# A nanobody against a helix and its neighbouring strands in a DUF2288 protein

The site on this DUF2288 domain-containing protein from Pseudomonadota posed a problem of mixed chemistry. A helix and nearby strands presented hydrophobic side chains among glutamines, a lysine and exposed backbone. A binder had to cover the nonpolar surface without stranding polar groups away from water or a partner.

Target sequence: MNGTETPGEIYRAKINLETAQIAWKELQRFFAGGKALMVSADLDLVEVAFQISEDNAAQVQQWMVAGKLAKVTDQQAASWFEADAMVWAVVVSPWVLVQYSGRLQ

Starting nanobody (VHH): QLQLVESGGGLVQAGGSMRLSCAASGTISNYIMGWHRQAPGKQRELVARILGEFTYYDDSVKGRFTISRDNTKNTVYLQMNSLKVEDTAVYYCAAEDVRDYLSRGGDYDYWGQGTQVTVSS

Modelled complex:
Amino acid sequence: MNGTETPGEIYRAKINLETAQIAWKELQRFFAGGKALMVSADLDLVEVAFQISEDNAAQVQQWMVAGKLAKVTDQQAASWFEADAMVWAVVVSPWVLVQYSGRLQ
Amino acid sequence: QLQLVESGGGLVQAGGSMRLSCAASGTISNYIMGWHRQAPGKQRELVARILGEFTYYDDSVKGRFTISRDNTKNTVYLQMNSLKVEDTAVYYCAAEDVRDYLSRGGDYDYWGQGTQVTVSS
């Protein structure tokens, strides 16, 4: 291999570098604006971000119908806020994708 | 406002089949349509969902139940085969508007009144 990544591999690596663990409380502007998306724990957050950035409507619809990708609900947001939850987060404009990390901070 | 009316419930023997219908008062093409059920003493649980050509089933009904829709009749169906006593529940139709591209995590905008399904041994 000539040591080159495909464009998709390069973009996934960029998304991975931009993914951070952050307190849910830090994301209230995104939540208040309806721009926070919950990603199910059994999905790869970087891959979800990549497919959204590529406008893969079929894959997104499959995740939506299965309940694995959705706007963060008021109930979930309140629960995470009260618990001072930590989430993995990455921005795919205008969205922030969040995934519960299993930690409280 | 979308109104949802379920029909087709009743008494059926275990191993039997039944088809539920959910008639909507308007266009359903931009909704996630779902069937949920609630057995006595249990929480309401998801049975199946449909959006466009994509479907999702709870593991307890996969292979036995089929969700489908007819957009020209604004109707959603649940075909239930190989029924078991544990399928006994009130079955509810629900609709979630997805006009902004993304689901609200099952935050359904509209619910039907429910139809009783009783499976006897």

All structures were computer models, and every effect on binding was predicted from them rather than measured. Numbering ran sequentially along each chain and followed no antibody scheme.

In the starting model, the binder's CDR2 residues R49, L51, F54 and Y56 lay along the target helix around V65. From CDR3, L102 touched target L37, M64 and W95, while D100 and S103 engaged target K71. Each variant was compared with the parent sequence, meaning the best design up to that point.

## CDR2 aromatics and the flanks of CDR3

F54A, in CDR2, improved predicted binding relative to the parent sequence. The phenylalanine had rested on target A58, Q61 and Q62, whereas alanine met Q61, Q62 and V65. Binder T55 gained a backbone hydrogen bond to target Q62, although binder L51 lost contact with target V65. The smaller side chain may have let the loop settle closer to the helix. F54A was carried forward.

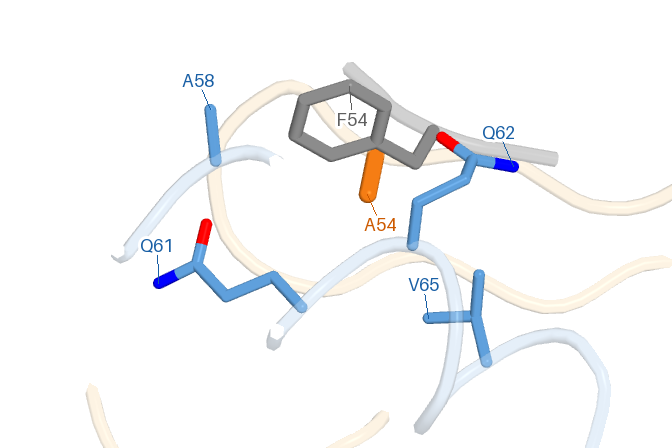
F54A is shown with target A58, Q61, Q62 and V65, the old side chain in gray, the new in orange and target residues in blue. Here and below, any dashes link polar atoms that lie close in one sampled model; the discussion ignores those that don't recur across predictions.

With G105F in CDR3, the parent sequence was expected to remain the better binder. Glycine had grazed target A70, and phenylalanine found no lasting partner. The position may have lacked room for a ring, or the loop may have needed glycine's backbone freedom.

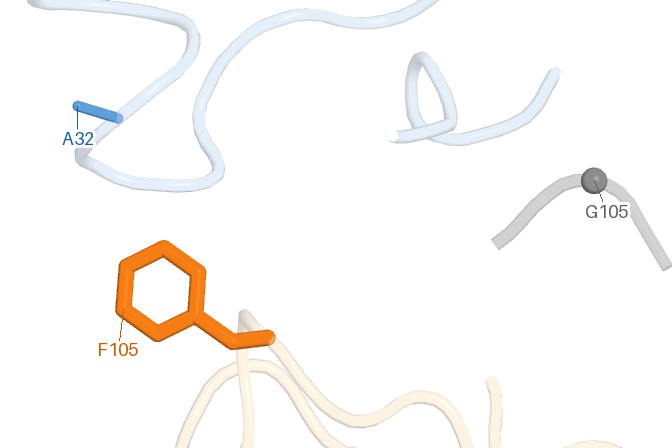
G105F is shown with target A32, the old binder laid onto the new pose.

Y56K, in CDR2, was predicted to be strongly affinity-reducing. Tyrosine had covered target V65 and A66, but the lysine variant could not be placed reliably. A flexible, charged side chain was probably a poor substitute for a ring on these small nonpolar residues.

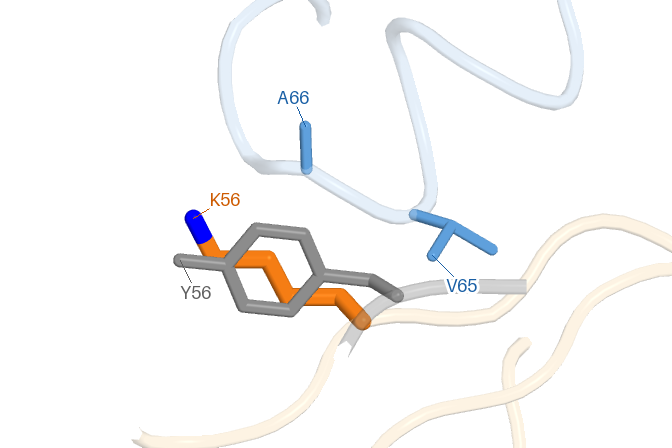
Y56K is shown with target V65 and A66.

Y101D, in CDR3, left predicted binding about unchanged. Neither residue held a steady target contact, although the pose shifted and binder D100 came to rest against target W95. The replacement was not kept at this stage.

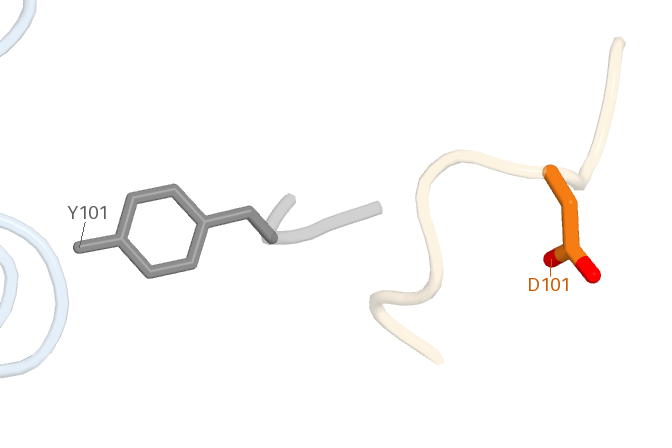
Y101D is shown with the old binder laid onto the new pose and no target residue close enough to draw.

## CDR2 along the target helix

With R49H and L51Q together, the parent sequence was expected to bind far better than the variant. Binder R49 had lain against target V65 and hydrogen-bonded to its backbone, while L51 had touched target Q61 and M64. No dependable pose emerged. Histidine's shorter reach and glutamine's polarity were both plausible causes, but their effects could not be separated.

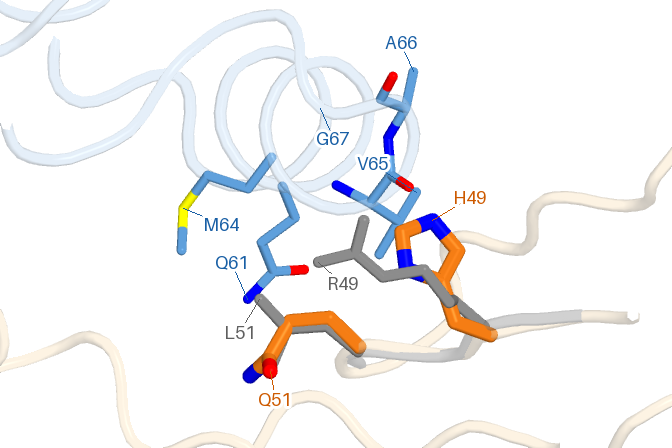
R49H and L51Q are shown with target Q61, M64, V65, A66 and G67, the variant laid onto the earlier pose.

T55L with G105I was predicted to reduce affinity sharply. Binder T55 had made a backbone hydrogen bond to target Q62, and G105 had only brushed target A70. The variant's placement was uncertain. Bulk at position 105 was again a suspect, though leucine might also have disturbed CDR2.

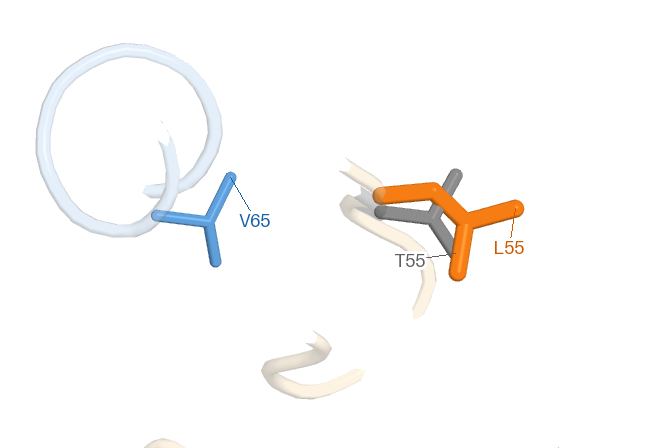
T55L is shown with target V65.

Y56F with G105L weakened modelled binding. The parent's Y56 had lain over target V65 and A66, with G105 near target A70, but the variant gave no trustworthy arrangement. Phenylalanine preserved the ring and removed only the hydroxyl. Because position 105 changed too, the value of that hydroxyl remained unknown.

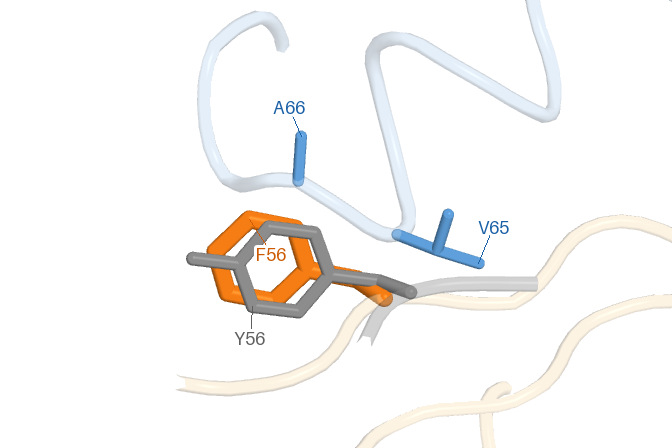
Y56F is shown with target V65 and A66.

## CDR3 beside the target strands

S103D left the parent sequence as the better predicted binder. Serine had fitted against target M64 and A70 and shared a backbone-to-backbone hydrogen bond with target K71. Aspartate kept no stable contact. Despite the nearby lysine, a larger, strongly hydrated side chain apparently did not suit this close approach.

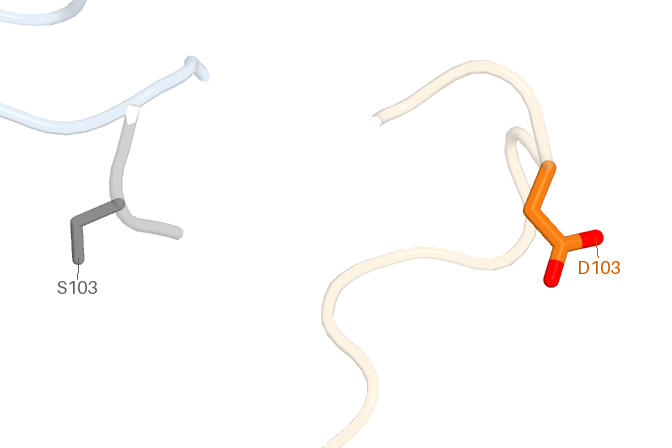
S103D is shown with the old binder laid onto the new pose and no target residue near enough to draw.

R49F with S103E was computed to be strongly affinity-reducing. The parent had hydrogen-bonded to the target backbone from both positions, R49 to target V65 and S103 to target K71, and the variant had no reliable binding geometry. Phenylalanine offered no side-chain donor, and glutamate brought charge near nonpolar surface, so either could have contributed.

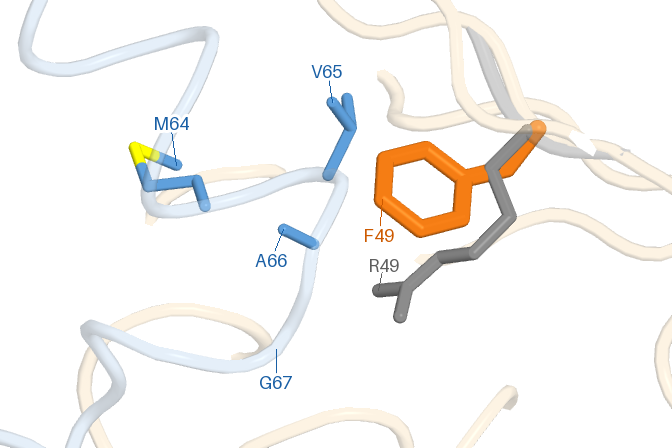
R49F is shown with target M64, V65, A66 and G67, the variant laid onto the earlier pose.

L102F greatly improved predicted binding. In the parent sequence, leucine had reached target L37 and W95. Phenylalanine kept both and added target I52, V60, L69 and K71, which suggested that the ring filled a largely hydrophobic pocket that leucine had only partly occupied. Binder D100 regained the salt bridge to target K71 seen in the starting model, while binder I32 lost contact with target M64. L102F joined F54A in the parent sequence.

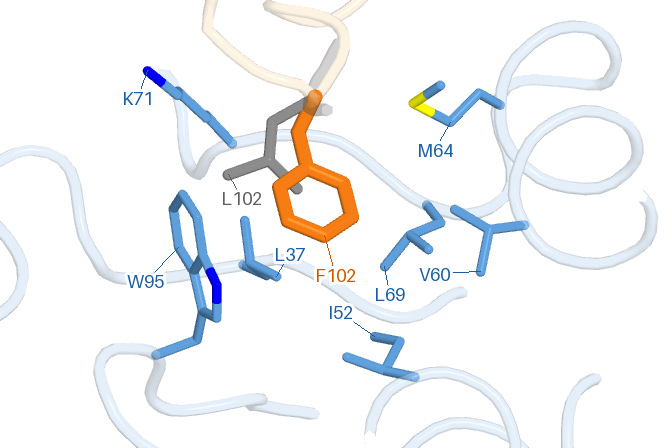
L102F is shown with target L37, I52, V60, M64, L69, K71 and W95.

## The surface around target M64 and V65

With R49T, the parent sequence was expected to be much the better binder. In this parent, arginine had leaned on target V65, and the threonine variant could not be positioned with confidence. A short, branched side chain probably could not span the distance to the helix.

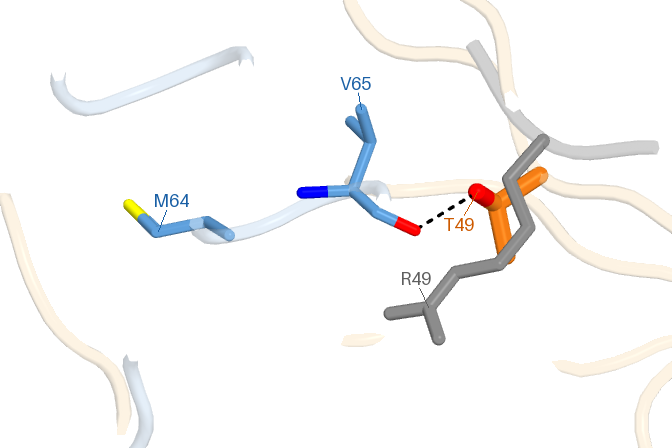
R49T is shown with target M64 and V65.

L51D with G105A carried a large predicted loss of affinity. Binder L51 had rested on target Q61, and G105 had skimmed target A70. The variant's pose was unresolved. Removing water from a carboxylate against the helix could have been costly, but alanine's share of the loss was not isolated.

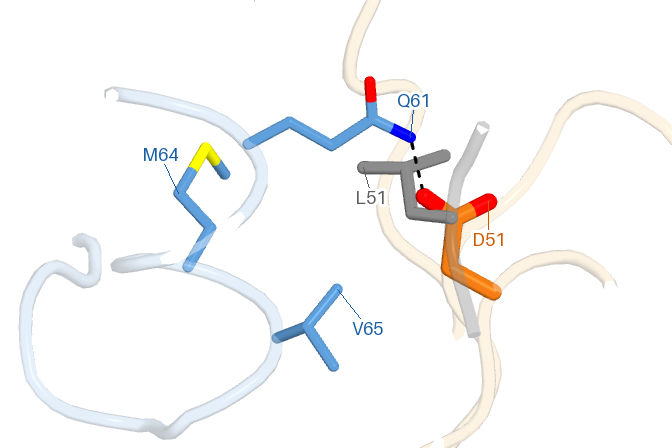
L51D is shown with target Q61, M64 and V65.

I50F with L51D, both in CDR2, greatly weakened modelled binding. Binder I50 had made only marginal contact with target V65, next to the contact between L51 and target Q61. No convincing complex emerged. Both variants containing L51D had now fared badly, which cast suspicion on the aspartate, although it was never tested alone.

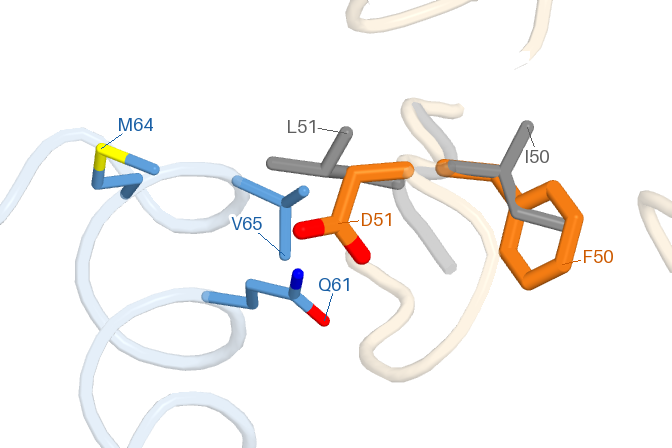
I50F and L51D are shown with target Q61, M64 and V65, the variant laid onto the earlier pose.

When S103E and G105Y were combined, the parent sequence remained by far the better predicted binder. Binder S103 had touched target M64 and paired with the backbone of target K71, while G105 had grazed target A70. Neither new residue held a contact. The pose shifted, bringing binder I32 onto target M64, while F102 lost target I52, V60 and L69. Changes nearby in the loop thus seemed able to pull the ring partly out of its pocket.

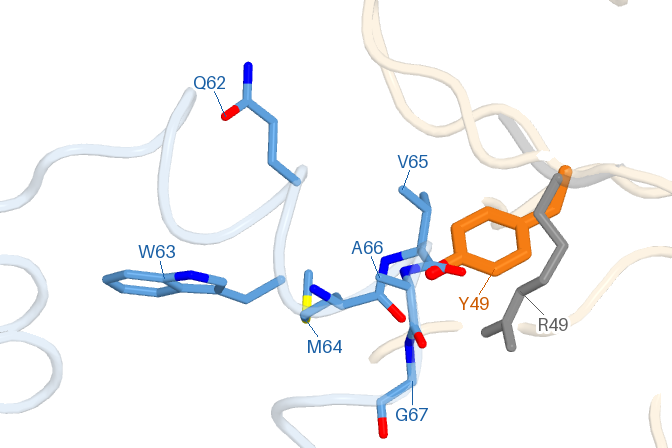
R49Y is shown with target Q62, W63, M64, V65, A66 and G67, the variant laid onto the earlier pose.



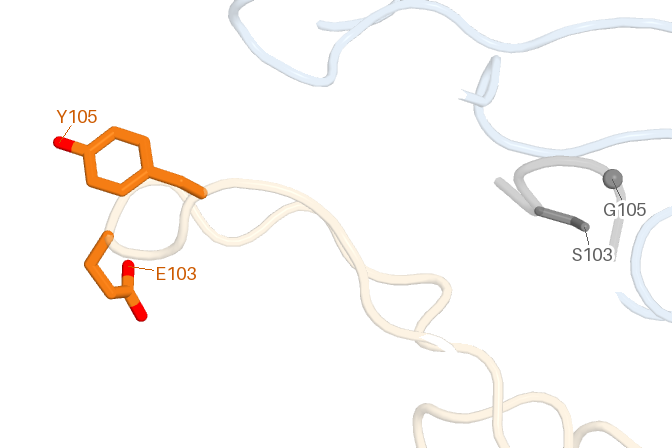
S103E and G105Y are shown with the old binder laid onto the new pose and no target residue close enough to draw.

The variant tested immediately before that pair, R49Y, was predicted to be strongly affinity-reducing. Arginine's contact with target V65 gave way to an uncertain pose. As with histidine, phenylalanine and threonine, tyrosine probably lacked the long, flexible reach that suited this position.

I50W, tested after the S103E and G105Y pair, greatly weakened predicted binding. Isoleucine had scarcely reached target V65, yet the tryptophan variant could not be placed reliably. So slight a contact did not explain the loss. The bulky ring may instead have distorted CDR2.

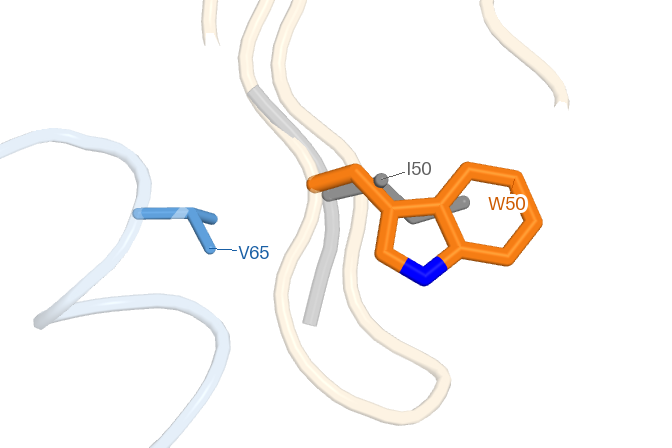
I50W is shown with target V65.

## The rim of the interface

With E53D in CDR2, the variant was expected to roughly match the parent sequence. Both acids made only glancing contact with target Q61, so shortening the side chain while keeping its charge apparently mattered little. E53 was retained.

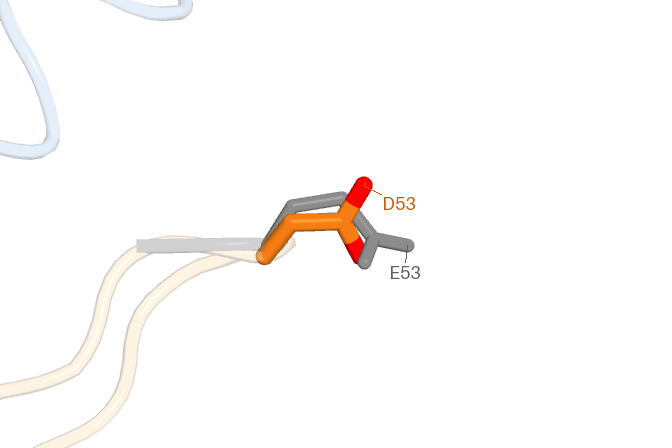
E53D is shown with no target residue near enough to draw.

Y56W with Y101D was predicted to be affinity-enhancing. Tryptophan covered target V65 and A66, as tyrosine had. Binder position 101 exchanged a hydrogen bond to target D55 for a salt bridge with target K71, while binder D100 lost its own bridge to that lysine. Binder R49 regained a hydrogen bond to the backbone of target V65. The broader ring, the relocated charge pair or both could have helped. Y101D alone had been about neutral, but in a parent without F102, so that result did not settle the credit. Both replacements were kept.

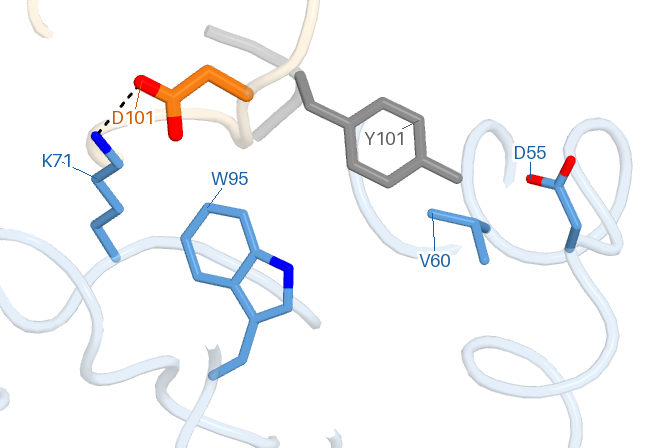
Y101D is shown with target D55, V60, K71 and W95.

## The whole interface

The best design combined F54A, Y56W, Y101D and L102F. It was predicted to bind far better than the starting nanobody, and its interface was modelled with confidence.

Final sequence: QLQLVESGGGLVQAGGSMRLSCAASGTISNYIMGWHRQAPGKQRELVARILGEATWYDDSVKGRFTISRDNTKNTVYLQMNSLKVEDTAVYYCAAEDVRDDFSRGGDYDYWGQGTQVTVSS

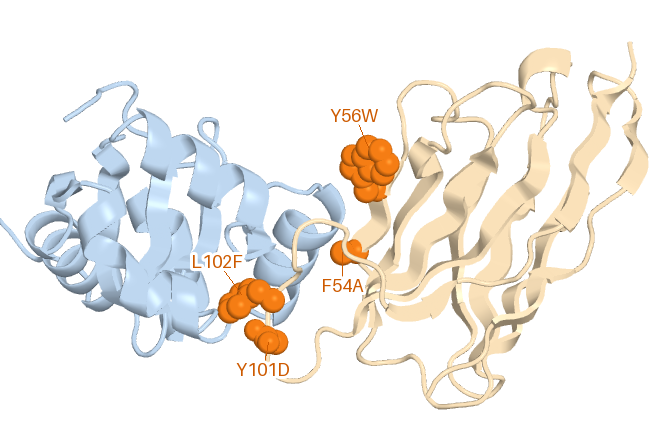
The final complex is shown with the target in pale blue, the binder in pale orange and side chains that differ from the start as orange spheres.

In the binder's CDR3, the predictions favored phenylalanine at 102, seated among target L37, I52, V60, M64, L69 and W95. Beside it, they favored a small serine at 103 for backbone pairing with target K71, an acid at 100 or 101 to meet that lysine's charge, and glycine at 105.

In CDR2, they favored arginine at 49 to reach the backbone of target M64 and V65, nonpolar leucine at 51 against target Q61, a small alanine at 54, and a broad aromatic ring at 56 over target V65 and A66. They disfavored variants that replaced R49, added bulk at 50 or 105, put an acid at 51 or 103, or placed lysine at 56.